User: The target is the atypical Rib domain-containing protein.

Target sequence: MVRPENDTDKTTPSVPETKVPVTDPSNLTEDEKDQVKTNVTDTNKDTLPSGSQVTVGDDGTTTVTYPDGSKDTIPGSDLVRQSTDADKTTPSVPETKVPVADPSHLTDSEKDQVKTNVTDANKDNLPSGSQITVGNDGTTTVAYPDGSKDTVPGDKVVEGKSDADNNEPKVPATR

Starting minibinder: SNYREYYMASLDSVKNDVEFRRFVYKVKFQIKDPEFKKYATRLLRRFQRAKSPGEKQALREEFKRALEEFLASQ

Backbone model:
């Protein structure tokens, strides 16, 4: 069936650049639907005819209804994505940095201490099955069970021992 | 318990507009304060409507200050 000429032939809805993270892509909450509606409306504010309506379904599929009653849809898969463990989780940074000789090349013992500190700082804060790994510069990766991850920069978990304290010649205490 | 340091470090590592919007969505998802969520939503709209890189950069700096102040008040 050939579609008659209508508002959809002159304006094609643009898809927002960034998908909304949602808990259940098959059953959006009202707040999640409002965010999708806002994103579609704002992305298209300059091109949609006056009187167009934007309606968001339970799975994020969004219908643009034009003033003449014709419609376009945008699949929910273009507008939302499953929230990840990384979206839901904020790692806590340990209060105490590990003193290390070379912040760009941690020893295995220093990495173990960083891992212990990050693990302790995040007790009861991480999804079950999260893995903590520490890189050579102290950069710490929290890998979540769903495959998403967060990183904590090394300078937040280690500190170099003072070069003055480690390398400063001691003047004999003869006074 | 030191979530503030994580957020600030994460925001400082944002490289482009897509990463910035993704970070603001993460913050909105995690922070329960309704007034801050409403602010973040309005900031995202302003960011999407910004017409120049300079306006976008100013909005990124504004969000950083607002987030830092919010986290300091917690």

The structures and effects on binding discussed here are a prediction model's presumably reasonable guesses, not measurements.

What does Glu5→Trp do to the binder?

Model: It makes binding much less likely, by the model. Glu5, in the binder's first helix, rests against the target's Val93 and forms a salt bridge with its Lys156. With tryptophan there is no reliable placement of the binder, perhaps because the charge is gone and the ring is bulky. The starting sequence remains the working design.

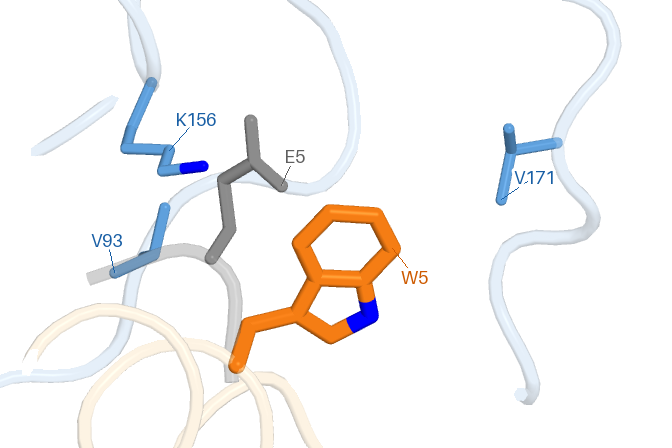
Glu5→Trp, with the old side chain gray, the new one orange, and target residues Val93, Lys156 and Val171 blue. Dashes in these pictures mark polar contacts in a single prediction; some don't hold up in repeat predictions, and the text doesn't count them.

User: And Glu5→Met?

Model: The model finds this mutant less likely to bind, so Glu5 stays. Its bound position is uncertain too. Flexible methionine may be easier to accommodate than tryptophan, but it cannot pair with the target's Lys156 either.

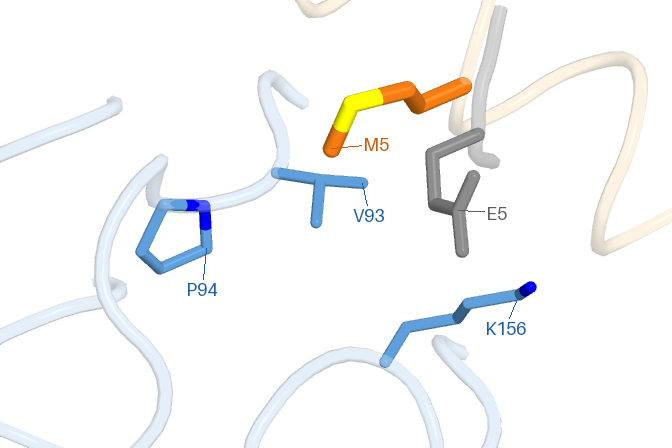
Glu5→Met beside target residues Val93, Pro94 and Lys156.

User: What about Glu5→Tyr with Arg49→Val?

Model: Binding is predicted to be far less likely, and neither change is kept. Binder Arg49, in the third helix, pairs with the target's Asp42 and touches its Lys45, so both changes remove salt bridges. No dependable complex emerges, and the blame cannot be divided.

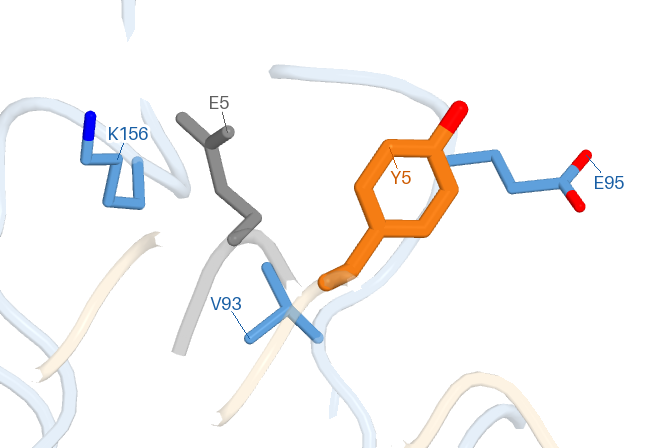
Glu5→Tyr near target residues Val93, Glu95 and Lys156.

User: How does Phe29→Ile fare?

Model: It is more likely to bind, by the model, and becomes the working design. In the second helix, phenylalanine lies against the target's Ser83 and Lys88, whereas isoleucine meets its Asp87. A smaller, branched side chain may fit this surface better, though the contacts alone do not show why.

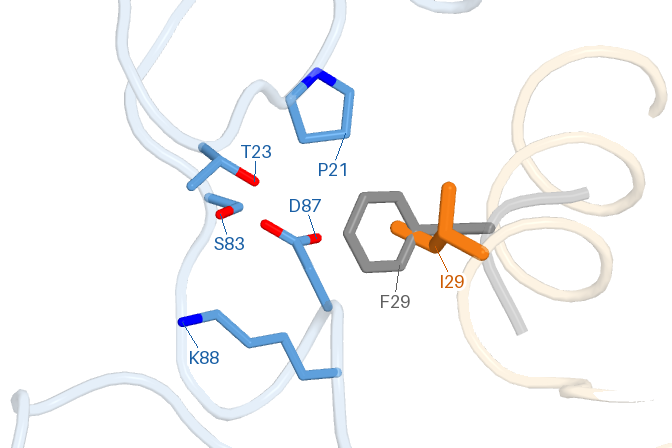
Phe29→Ile among target residues Pro21, Ser83, Asp87 and Lys88.

User: What happens with Tyr25→Asp and Lys28→Arg?

Model: The modelled chance of binding falls sharply, and both are dropped. In the second helix, Tyr25 covers the target's Val20, Pro21 and Gln35, while binder Lys28 only grazes the target's Asp31 and Gln35. The mutant cannot be placed with confidence. Putting a short acid against nonpolar residues is a plausible cause, but the arginine may contribute.

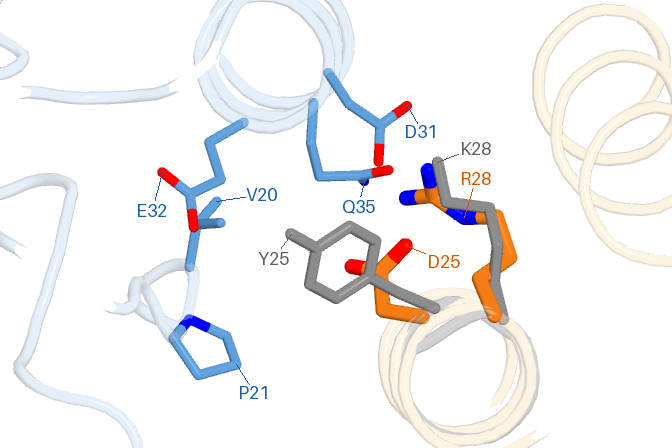
Tyr25→Asp and Lys28→Arg, laid onto the earlier design's pose, near target residues Val20, Pro21, Asp31 and Gln35.

User: And Tyr3→His?

Model: This mutant is much less likely to bind, according to the model. Tyr3, in the first helix, spans the target's Thr90, Pro91 and Ser92 and hydrogen-bonds to its Asn125. Histidine reaches only Thr90, bonding to its backbone. Binder Asn2 also loses its backbone hydrogen bond with the target's Val93. A salt bridge gained between binder Arg45 and target Asp42 apparently cannot compensate, so Tyr3 stays.

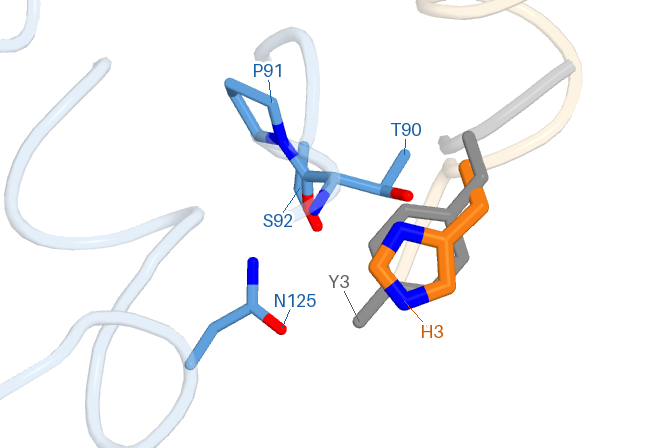
Tyr3→His with target residues Thr90, Pro91, Ser92 and Asn125.

User: What does Tyr25→Gly do?

Model: By the model, binding becomes far less likely. Glycine has no side chain to lay against the target's Val20, Pro21 and Gln35, and no trustworthy arrangement is found. Tyr25 is retained, and this single change suggests its ring matters, although glycine may also loosen the helix.

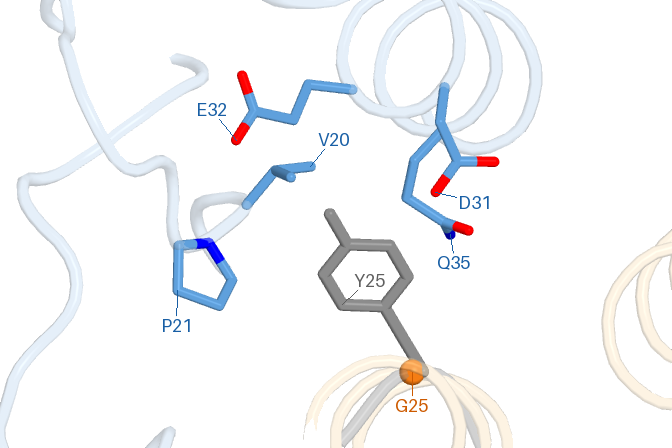
Tyr25→Gly, laid onto the earlier design's pose, near target residues Val20, Pro21 and Gln35.

User: How about Glu5→Gln?

Model: The model rates it less likely to bind, so it is set aside. Glutamine still touches the target's Val93 but loses its Lys156, and binder Ile29 leaves target Asp87. Since glutamine is about the size of glutamate, the negative charge is probably what counts.

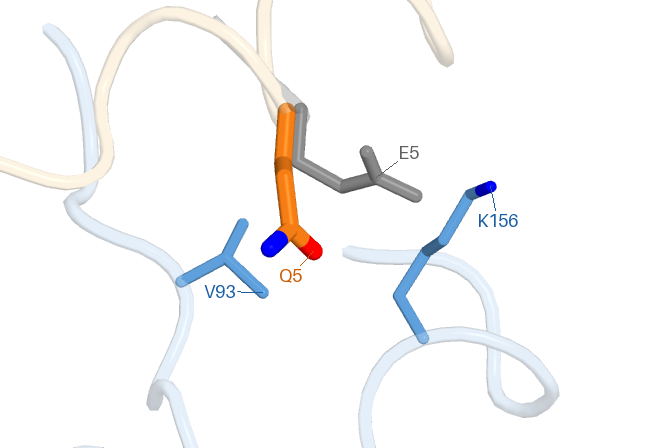
Glu5→Gln beside target residues Val93 and Lys156.

User: And Arg45→Gln?

Model: Binding is predicted to be about as likely as before, and Arg45 stays. In the working design, this third-helix arginine merely brushes the target's Asp34, while glutamine settles against its Thr38 and Asp42. Elsewhere, binder Arg21 gains packing with target Epitope-edge residue Glu17, and binder Gln30 loses packing with target Asp87. These shifts may cancel out.

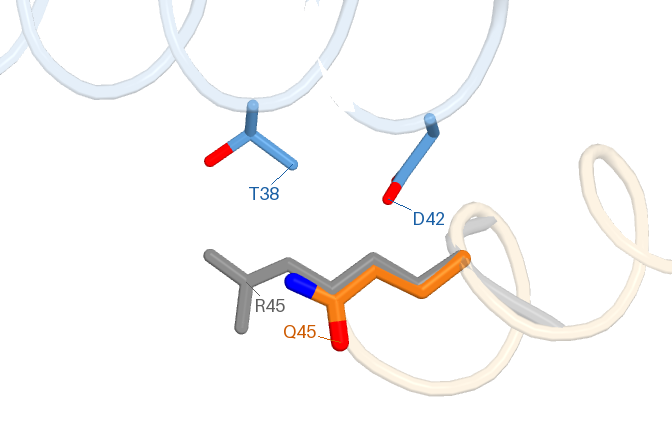
Arg45→Gln, with the old binder laid onto the new pose, near target residues Thr38 and Asp42.

User: What comes of Tyr7→Phe with Tyr25→Phe?

Model: Together they make binding less likely in the model, so both tyrosines remain. The rings keep their packing partners, but position 7, in the first helix, loses its hydrogen bond to the target's Thr90. Nearby, binder Asn2 loses its backbone bond with target Val93, and binder Tyr3 slips off target Pro91 and Ser92. The Tyr7 hydroxyl may help seat this end of the helix, though the pair does not isolate it.

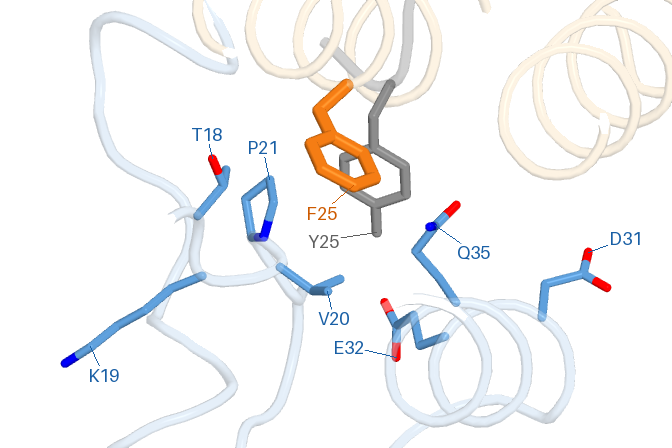
Tyr25→Phe among target residues Thr18, Val20, Pro21 and Gln35.

User: And Tyr6→Phe?

Model: The model makes this mutant more likely to bind, and it becomes the working design. Tyr6, in the first helix, lies against the target's Thr90, Pro91 and Asp150, hydrogen-bonding to the last. Phenylalanine gives up that bond, keeps the packing and adds the target's Val152, although binder Tyr25 loses touch with target Val20. This partly nonpolar site seems to suit a ring with no hydroxyl to pull away from water.

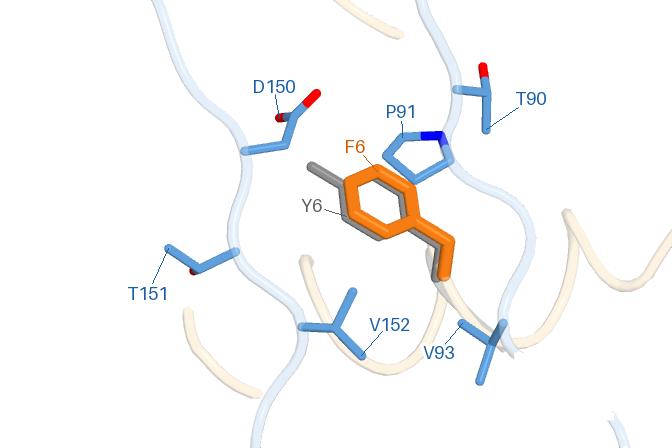
Tyr6→Phe with target residues Thr90, Pro91, Asp150 and Val152.

User: What about Arg21→Asn?

Model: The predicted likelihood of binding rises, and the change is carried forward. Arg21, in the second helix, forms a salt bridge with the target's Glu17 and a hydrogen bond with its Thr18. Asparagine loses the bridge but both bonds to and packs against Thr18, while binder Gln48 leaves target Asp42. A close fit at Thr18 may matter more than the charge pair.

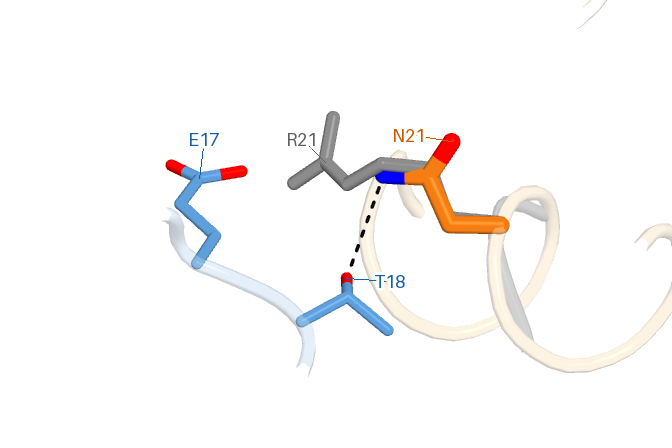
Arg21→Asn beside target residues Glu17 and Thr18.

User: How does Ala9→Leu do?

Model: It is less likely to bind, by the model, so alanine stays. Either residue at this first-helix position touches the target's Pro153 and Lys156, and binder Phe6 even gains contact with target Val93. The contacts do not explain the decline, though crowding is possible.

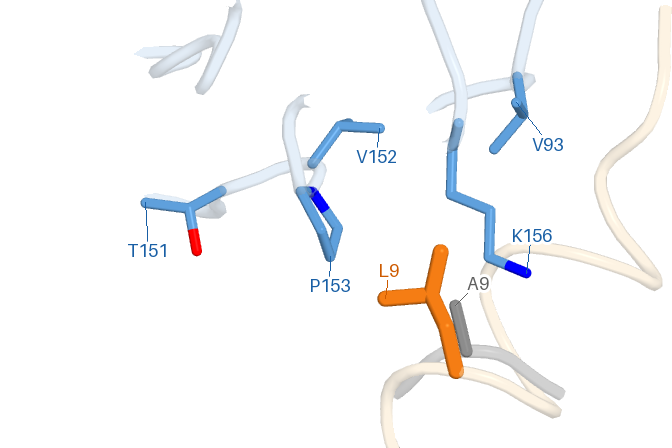
Ala9→Leu near target residues Val93, Val152, Pro153 and Lys156.

User: And Glu5→Val with Phe6→Leu?

Model: The model judges binding much less likely, and neither is adopted. Valine keeps the target's Val93 but loses the bridge to its Lys156. Leucine keeps the target's Thr90, Pro91 and Val152 but loses its Asp150. Binder Asn2 also loses its hydrogen bonds to target Ser92 and Val93, while binder Gln30 gains packing with target Thr89. The binder's N-terminal end appears to loosen, through either change or both.

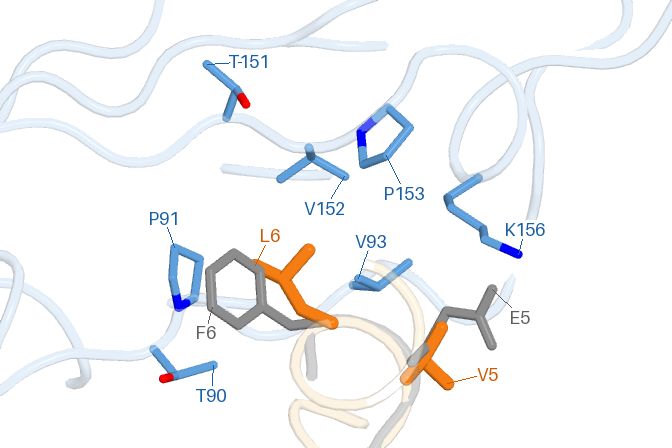
Glu5→Val and Phe6→Leu with target residues Thr90, Pro91, Val93, Val152 and Lys156.

User: What do Tyr25→His and Arg45→Gln do?

Model: They leave the binder far less likely to bind, by the model, and are discarded. In the current working design, Tyr25 covers the target's Thr18, Val20, Pro21 and Gln35 and hydrogen-bonds to its Asn39, whereas histidine retains only Pro21. Binder Arg45 now forms a salt bridge with target Asp42, and glutamine keeps only the contact with target Thr38. Binder Asn2 and Gln30 also lose bonds to the target's backbone. Histidine is the likelier culprit, but Arg45→Gln was neutral when the arginine had no bridge to lose.

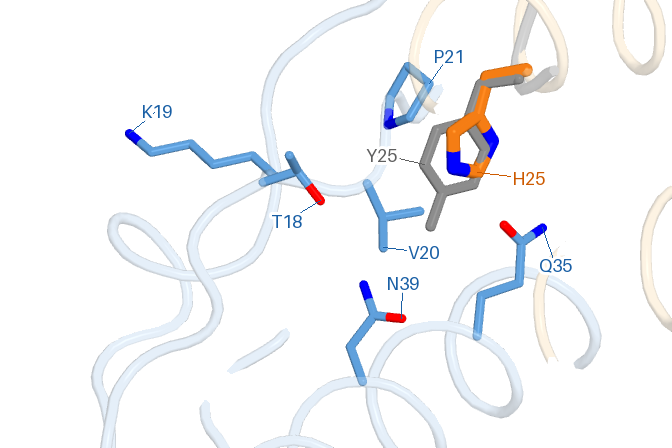
Tyr25→His among target residues Thr18, Val20, Pro21, Gln35 and Asn39.

User: How about Asn21→Val with Gln30→Asn?

Model: This pair is predicted to be more likely to bind, and both enter the working design. Valine rests against the target's Thr18 without the former hydrogen bond. In the second helix, Gln30 hydrogen-bonds to the target's Asp87, Thr89 and Thr90, while the shorter asparagine keeps just the Asp87 backbone bond and packing with target Lys88. Compact side chains may be cheaper to hold in place, but the contacts do not explain the gain, and neither change can be credited alone.

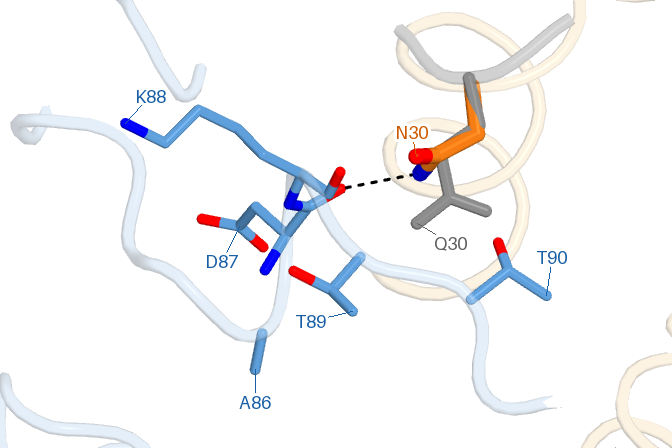
Gln30→Asn beside target residues Asp87, Lys88, Thr89 and Thr90.

User: And Arg49→Gln?

Model: The modelled likelihood of binding is essentially unchanged, so Arg49 stays. Arginine forms a salt bridge with the target's Asp42 and touches its Lys45. Glutamine instead hydrogen-bonds to Asp42 and lies against it, while binder Arg45 loses its packing there. A neutral polar partner seems sufficient at position 49.

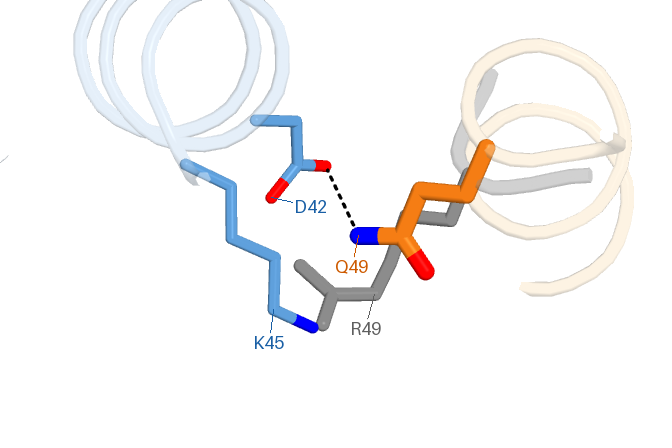
Arg49→Gln near target residues Asp42 and Lys45.

User: What does Arg45→Tyr do?

Model: It makes binding less likely, by the model, and is not kept. Tyrosine still meets the target's Thr38 but loses the packing and salt bridge with its Asp42, and binder Tyr25 comes away from target Thr18. Since glutamine was tolerated earlier, the ring's shape may matter as well as the lost charge.

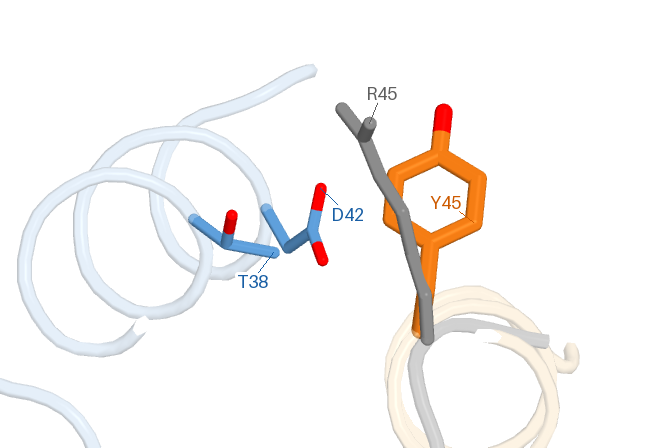
Arg45→Tyr beside target residues Thr38 and Asp42.

User: Which design comes out best, and what does this target want?

Model: The best design is: SNYREFYMASLDSVKNDVEFVRFVYKVKINIKDPEFKKYATRLLRRFQRAKSPGEKQALREEFKRALEEFLASQ

It carries Tyr6→Phe, Arg21→Val, Phe29→Ile and Gln30→Asn. By the model, it is far more likely to bind than the start, and its interface is confidently predicted.

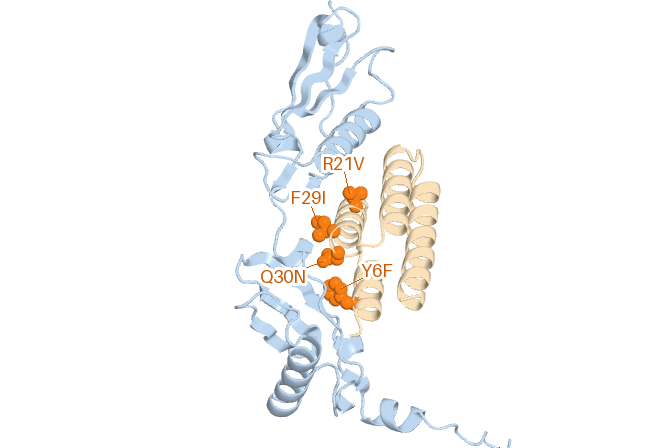
The whole final complex, with the target pale blue, the binder pale orange, and side chains that differ from the start as orange spheres.

In the binder's first helix, the predictions favor aromatic rings around the target's Thr90 and Pro91: tyrosine at 3 to reach target Asn125, phenylalanine at 6 against target Val152, and probably tyrosine at 7. They also favor glutamate at 5 for target Lys156, a small residue at 9, and intact backbone bonds from binder Asn2 to target Ser92 and Val93.

In the second helix, they favor tyrosine at 25 across the target's Thr18, Val20, Pro21 and Gln35, with fairly compact side chains at 21, 29 and perhaps 30. Binder Lys26 pairs with target Asp150, though no mutant tests it. In the third helix, arginine at 45 and either arginine or glutamine at 49 suit the target's Asp42.

The predictions argue against removing the charge at 5, replacing Tyr3 or Tyr25, enlarging Ala9, or placing an aromatic ring at 45. They do not reward every polar bond, since the favored changes at 6 and 21 trade polar contacts for packing.